Mutating a nanobody against neuronal growth regulator 1

The starting design is a nanobody (VHH) with this sequence: EVQLQESGGGLVQAGGSLRLSCAASGSTSGILLEGWYRQAPGKQREVVAVILDDGDTRYVDSVKGRFTISRDNAKNTVYLQMNSLKPEDTAVYYCNVFIYTDGGSDEWGKGTLVTVSS

Its target is a portion of neuronal growth regulator 1: MQVHLTVQVPPKIYDISSDMTINEGTNVTLTCLATGKPEPSISWRHISPSAKPFENGQYLDIYGITRDQAGEYECSAENDVSFPDVKKVKIVVNCSSMANKEL

Residues are numbered sequentially along each chain, not by an antibody scheme. Every structure here, and every verdict on binding, is computed rather than measured.

The nanobody sits across strands and loops of the target, using all three CDR loops and some framework. Its Leu32, Phe98 and Tyr100 gather around target Pro10, while its Val47, Val50 and Arg58 lie against target Tyr14. Binder Leu33 rests on target Thr35, and framework Gln44 hydrogen-bonds to target Ser18 and Asp19. Salt bridges join binder Asp54, Arg58 and Asp106 to target Lys37, Glu39 and Lys12, respectively. Each step mutates the current lead, meaning the best design so far, and is compared with it.

1. D54R+R58A changes two CDR2 residues: Asp54, paired with target Lys37, and Arg58, which meets target Tyr14 and Glu39. The variant's predicted affinity sinks below that of the starting design, which remains the current lead. No reliable pose emerges. Two salt-bridge partners are removed and a positive charge is placed near a lysine, any of which could contribute.

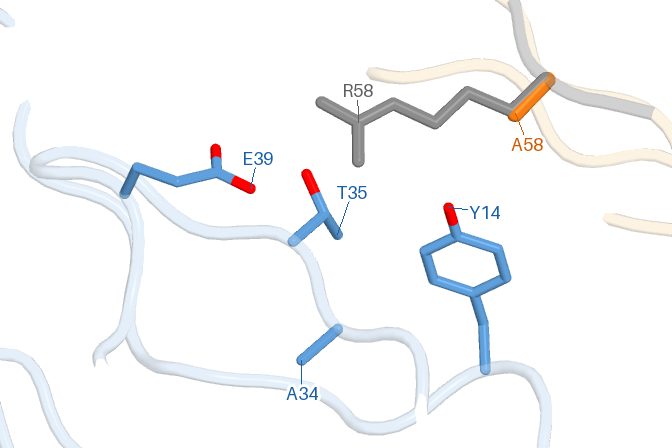
R58A overlaid on the earlier pose near target Tyr14, Ala34, Thr35 and Glu39, with the old side chain gray, the new one orange and target residues blue. In every panel, a dashed line is a polar contact in that particular model; a bond that most other predictions lack is treated as absent in the text.

2. R58N alone replaces the arginine that lies on target Tyr14 and pairs with target Glu39. The model estimates that binding is about unchanged, and the mutation is not kept. Asn58 only grazes the tyrosine and makes no salt bridge, so that charge pair seems to add little, as is common where water competes for both partners.

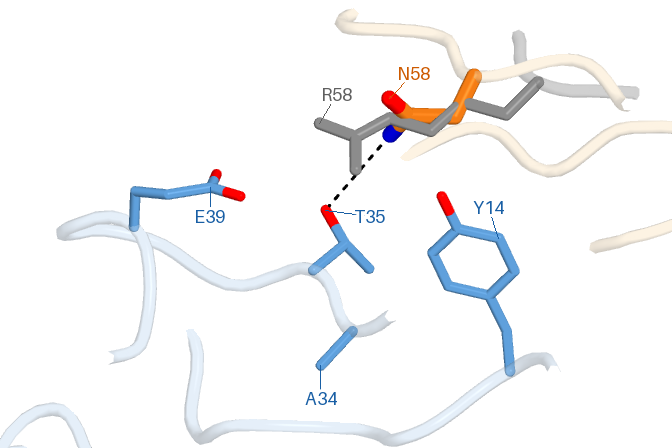
R58N beside target Tyr14, Ala34, Thr35 and Glu39.

3. L33R+F98L alters CDR1 Leu33, which rests on target Thr35, and CDR3 Phe98, which covers target Pro10 and Lys12. The predicted outcome is a loss of affinity, and both are dropped. The variant cannot be placed with confidence. A positive charge in a packed position and the loss of a broad ring are both plausible causes.

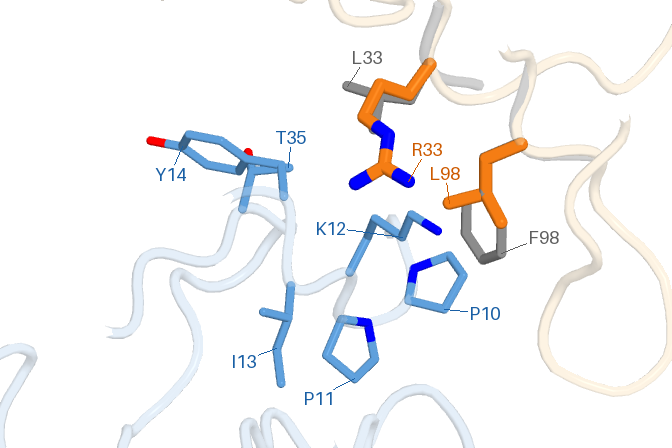
L33R+F98L overlaid on the earlier pose, with target Pro10, Lys12, Tyr14 and Thr35.

4. L32M+D53E changes CDR1 Leu32, which touches target Val9 and Pro10, and CDR2 Asp53, which has no stable partner. Computed affinity stays about level, so the current lead stands. Neither new side chain holds a lasting contact, which suggests that the leucine's packing is not essential in this design.

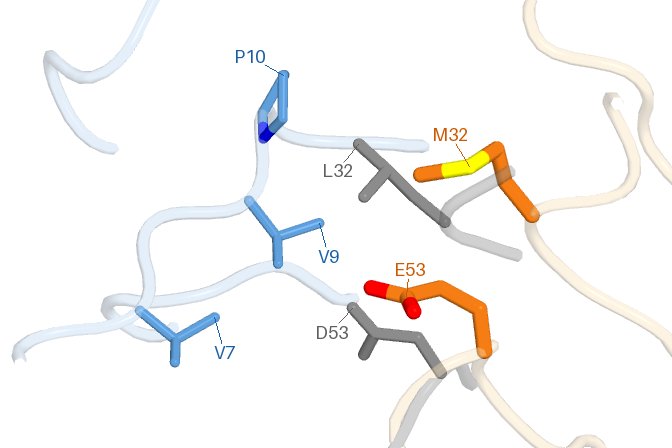
L32M+D53E near target Val7, Val9 and Pro10.

5. D54N+Y100I neutralizes the partner of target Lys37 and replaces the CDR3 tyrosine lying on target Pro10. The model finds little change in binding, and neither mutation is carried forward. There is no dependable pose from which to read contacts. Both mutations may be tolerated, or their effects may cancel.

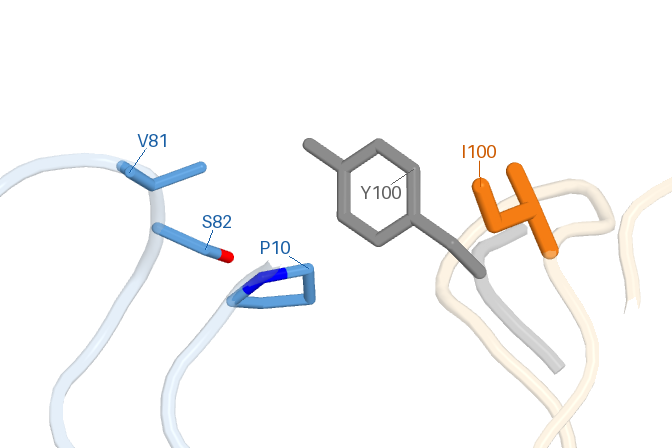
Y100I overlaid on the earlier pose, with target Pro10, Val81 and Ser82.

6. Y100N exchanges that same ring on target Pro10 for a small amide. The prediction is a gain of affinity, and this variant becomes the current lead. Asn100 only brushes target Val7, Gln8 and Pro10, so its contacts do not explain the gain.

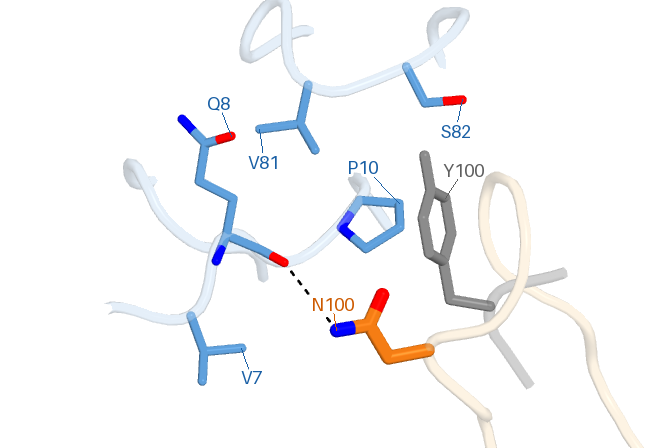
Y100N with target Val7, Gln8, Pro10, Val81 and Ser82.

7. D53I+F98W changes Asp53, which in the current lead pairs with target Lys37, and Phe98, still on target Pro10 and Lys12. Predicted affinity rises, and both mutations are kept. Trp98 covers the same two residues, Ile53 skims target Val7 and Val9, and the nanobody shifts. Binder Asp54 takes over the salt bridge to target Lys37, binder Leu52 packs against that lysine, and binder Leu33 reaches target Lys12, while framework Gln44 loses its packing and backbone hydrogen bond with target Asp19. The larger ring may cover the proline better, or CDR2 may sit better; this step cannot separate the two.

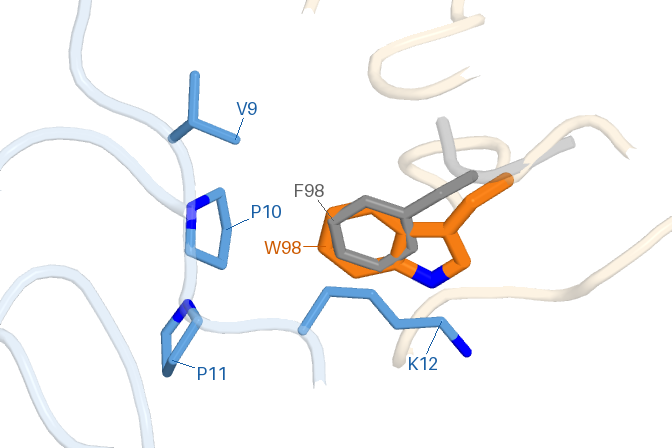
F98W with target Val9, Pro10, Pro11 and Lys12.

8. L32Y+R58E enlarges the leucine on target Val9 and reverses the charge of Arg58, which now hydrogen-bonds to the backbone of target Ala34 besides meeting target Tyr14 and Glu39. The model estimates greatly diminished binding, and the pair is discarded. Tyr32 contacts target Val9 and Pro10, while Glu58 hardly reaches target Tyr14. The bulky ring, the acid near target Glu39, or both could be responsible.

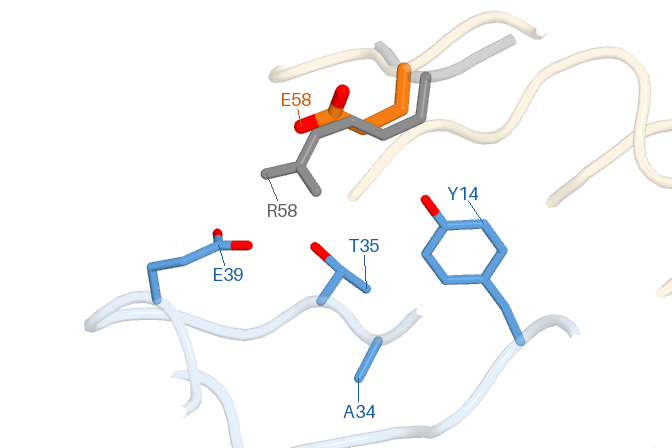
R58E beside target Tyr14, Ala34, Thr35 and Glu39.

9. L32P puts proline in place of the CDR1 leucine on target Val9. The predicted outcome is a large loss of affinity, so the leucine stays. Pro32 still touches that valine, but the pose moves and binder Arg58 loses its hydrogen bond to the backbone of target Ala34. Proline restricts backbone angles and lacks an amide hydrogen, so it probably distorts the loop.

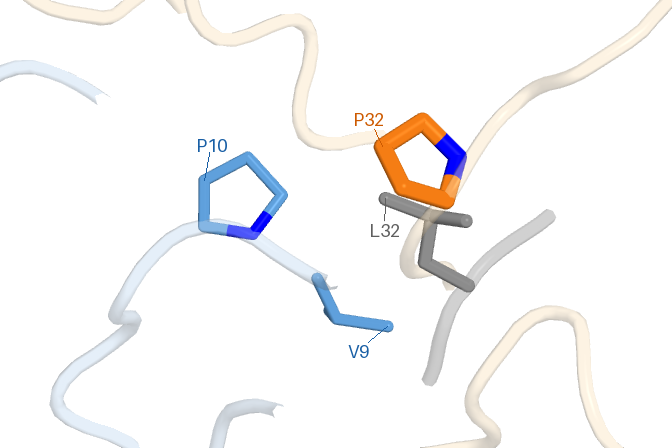
L32P with target Val9 and Pro10.

10. E34M+S105T changes one residue in CDR1 and one in CDR3, neither in regular contact with the target. Modelled affinity stays roughly level with the current lead, which is retained. Met34 and Thr105 find no partner either, the likely reason that so little happens.

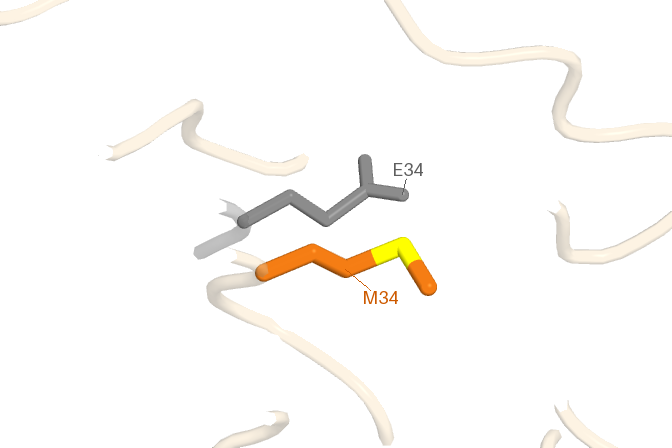
E34M, with no target residue near enough to draw.

11. W98Y+D106G alters both CDR3 residues that meet target Lys12: the tryptophan, which also covers target Pro10, and the aspartate that forms the salt bridge. The model estimates much weaker binding, and neither is kept. Tyr98 holds the lysine but loses the proline, Gly106 makes no stable contact, and binder Arg58 loses its hydrogen bond to target Ala34. Reduced ring coverage, the missing charge pair and a more flexible loop may all play a part.

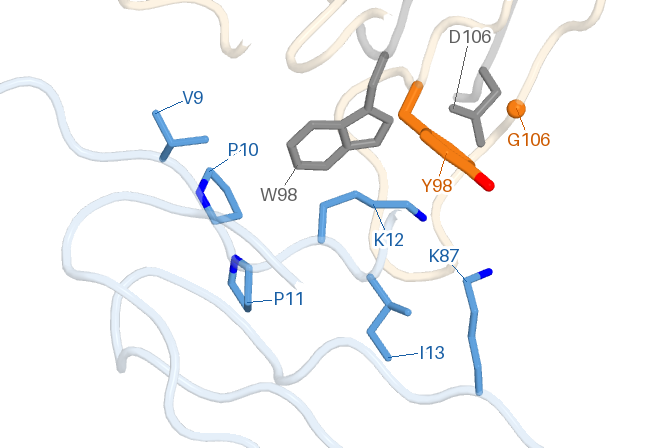
W98Y+D106G with target Val9 through Ile13 and Lys87.

12. V50D puts a charge in place of the CDR2 valine lying against target Tyr14. A large loss of affinity is predicted, and the valine stays. The variant has no trustworthy pose. A carboxylate pressed against an aromatic ring would give up water and get little back, which probably accounts for the cost.

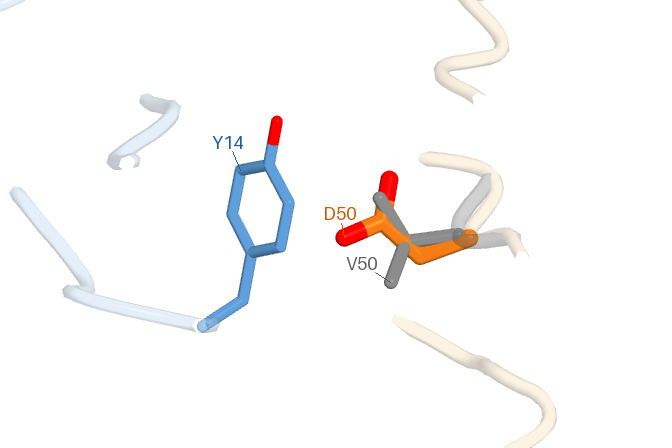
V50D overlaid on the earlier pose beside target Tyr14.

13. R58E now comes alone, replacing the arginine that meets target Tyr14, Ala34 and Glu39. Predicted affinity stays about level, and the current lead is unchanged. Glu58 makes only glancing contact with the tyrosine, and binder Leu33 slips off target Lys12. Arg58 thus appears dispensable despite its many contacts, and the large drop in step 8 probably reflects Tyr32, alone or in combination with Glu58.

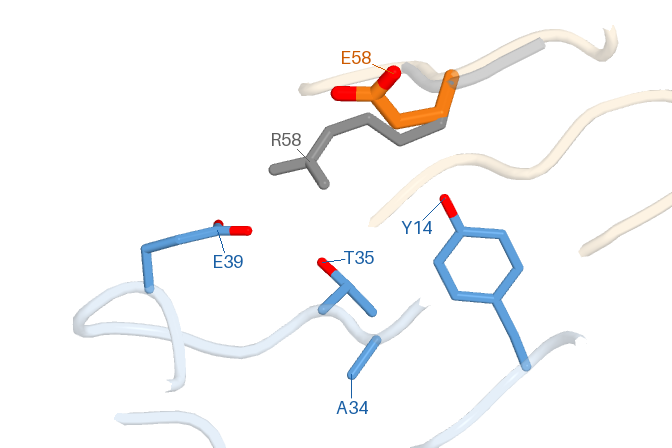
R58E with target Tyr14, Ala34, Thr35 and Glu39.

14. L33I+R58N changes the leucine on target Lys12 and Thr35, along with the same arginine on target Tyr14, Ala34 and Glu39. The model estimates diminished binding, and the pair is dropped. Ile33 keeps both partners and adds target Val9, Asn58 retains only target Tyr14, and binder Leu52 gains target Thr35. Since R58N is neutral in the starting design, suspicion falls on isoleucine's branching next to the backbone, though the contacts reveal no fault there.

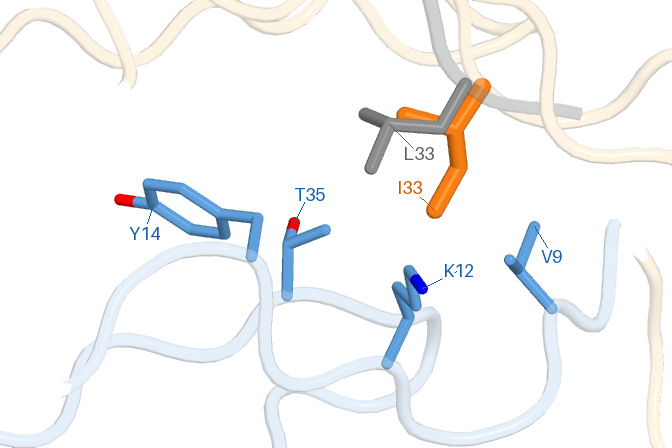
L33I with target Val9, Lys12, Tyr14 and Thr35.

15. N100W places a large ring at a CDR3 position whose asparagine has no lasting target contact. The predicted outcome is a gain of affinity, making this variant the current lead. Trp100 lies against target Pro10 and Ser82, so two tryptophans now meet that proline. Aromatic faces pack well on proline, but asparagine outdoes tyrosine in step 6, so the benefit probably depends on the indole's particular shape or on the shifted pose.

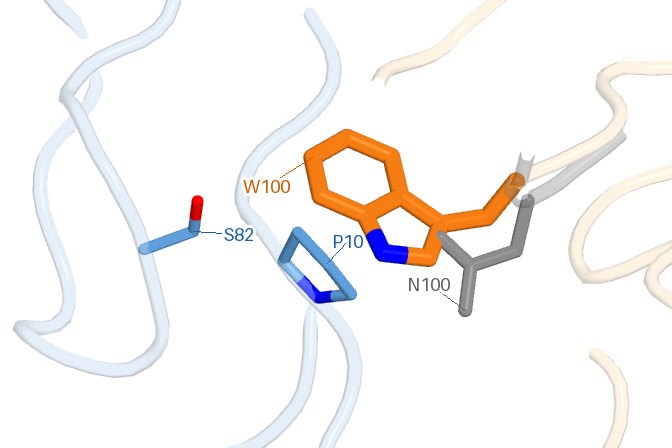
N100W with target Pro10 and Ser82.

16. D54L makes a hydrophobe of the CDR2 aspartate that both packs and pairs with target Lys37. Computed affinity sinks far below the current lead, so the aspartate stays. Leu54 contacts target Val7 instead, apparently a poor trade for the salt bridge. Asparagine is tolerated alongside Y100I in step 5, so polarity may matter here as well as charge.

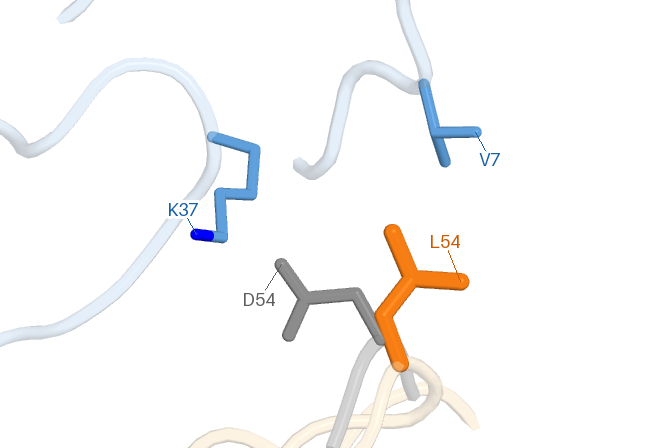
D54L with target Val7 and Lys37.

17. L32F+L33I changes both CDR1 leucines, which rest on target Val9 and Thr35, respectively. The model estimates weaker binding, and both leucines stay. Phe32 touches target Val9 and Pro10, and Ile33 trades target Thr35 for Val9 and Lys12. Binder Leu52, Asp54 and Trp100 also gain target Thr35, Val7 and Phe83, in that order. These added contacts do not explain the loss, but it echoes the earlier variants with a ring at 32 or isoleucine at 33.

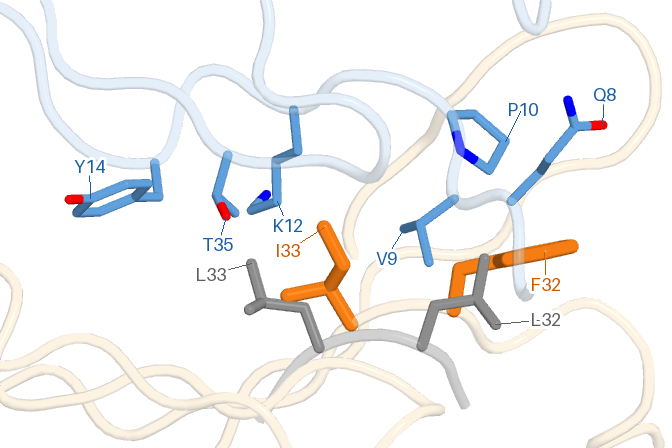
L32F+L33I with target Val9, Pro10, Lys12, Tyr14 and Thr35.

18. I53W+D106Q enlarges the isoleucine that skims target Val7 and Val9, and neutralizes the aspartate paired with target Lys12. The prediction is a large loss of affinity, and neither mutation is kept. The pose is too uncertain to interpret. Crowding at position 53 is possible, as is a cost from losing the salt bridge, a feature shared with step 11.

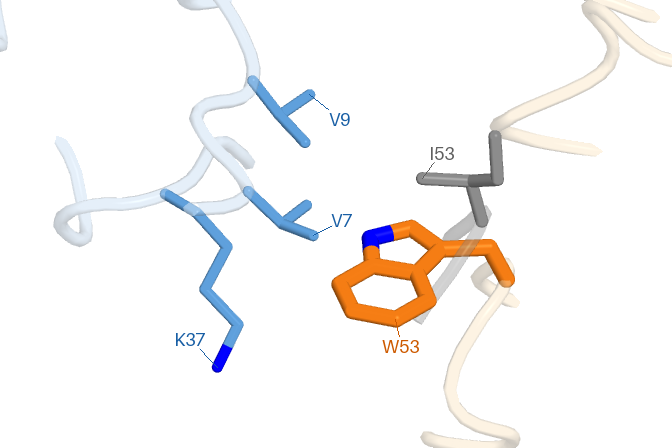
I53W overlaid on the earlier pose, with target Val7, Val9 and Lys37.

19. L33G removes the side chain resting on target Thr35. Predicted affinity falls below the current lead, which stands. Gly33 has no stable contact, and binder Leu52 moves from target Val9 to Thr35. Lost packing and a looser CDR1 backbone are the likely costs.

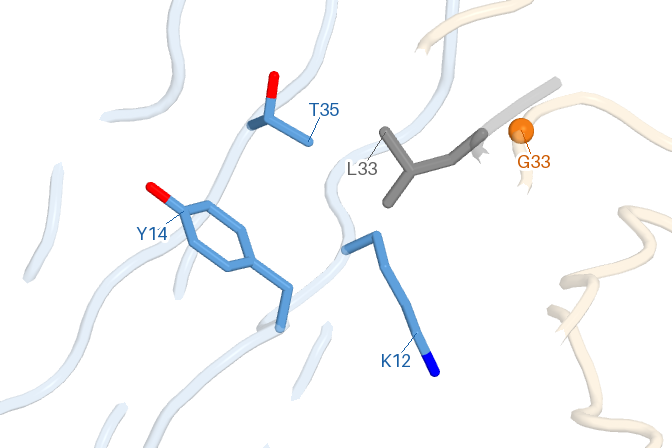
L33G with target Lys12, Tyr14 and Thr35.

The best design overall is the one from step 15, which carries D53I+F98W+Y100W relative to the start. It is predicted to bind far better than the starting design, with moderate confidence in the modelled interface.

Its sequence is: EVQLQESGGGLVQAGGSLRLSCAASGSTSGILLEGWYRQAPGKQREVVAVILIDGDTRYVDSVKGRFTISRDNAKNTVYLQMNSLKPEDTAVYYCNVWIWTDGGSDEWGKGTLVTVSS

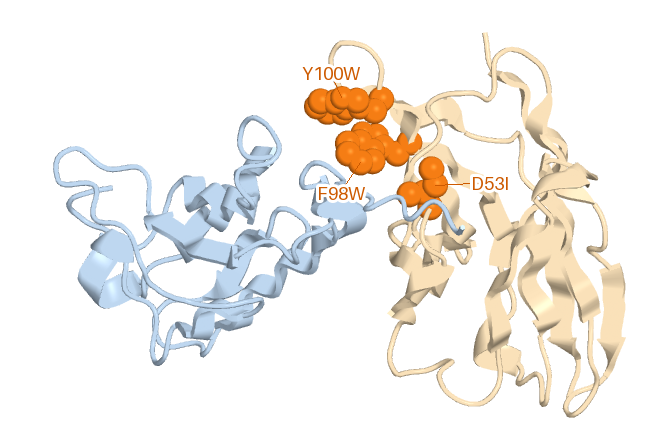
The whole final complex, with the target pale blue, the binder pale orange and side chains that differ from the start as orange spheres.

What does this target want from a binder? The predictions favor broad aromatic cover over target Pro10, supplied by tryptophans at binder positions 98 and 100, though only Trp100 is tested alone. They favor a nonpolar side chain such as valine at 50 against target Tyr14, and leucines at 32 and 33 against target Val9 and Thr35. They also favor acids facing the target's lysines: binder Asp54 for Lys37 and, on the evidence of paired mutations, binder Asp106 for Lys12. Binder Tyr37, Val47, Leu52 and Asp56 contact the target in the final model but are untested. Position 58 accepts asparagine or glutamate, and the mutations at 34 and 105 make little difference.

The predictions argue most clearly against proline at binder position 32, glycine at 33, aspartate at 50 and leucine at 54. Paired mutations also caution against an aromatic ring at 32, isoleucine or arginine at 33, tryptophan at 53, a smaller side chain at 98 and loss of the charge at 106. Throughout, the shape and chemistry of a contact are a better guide to predicted affinity than the number of residues touched.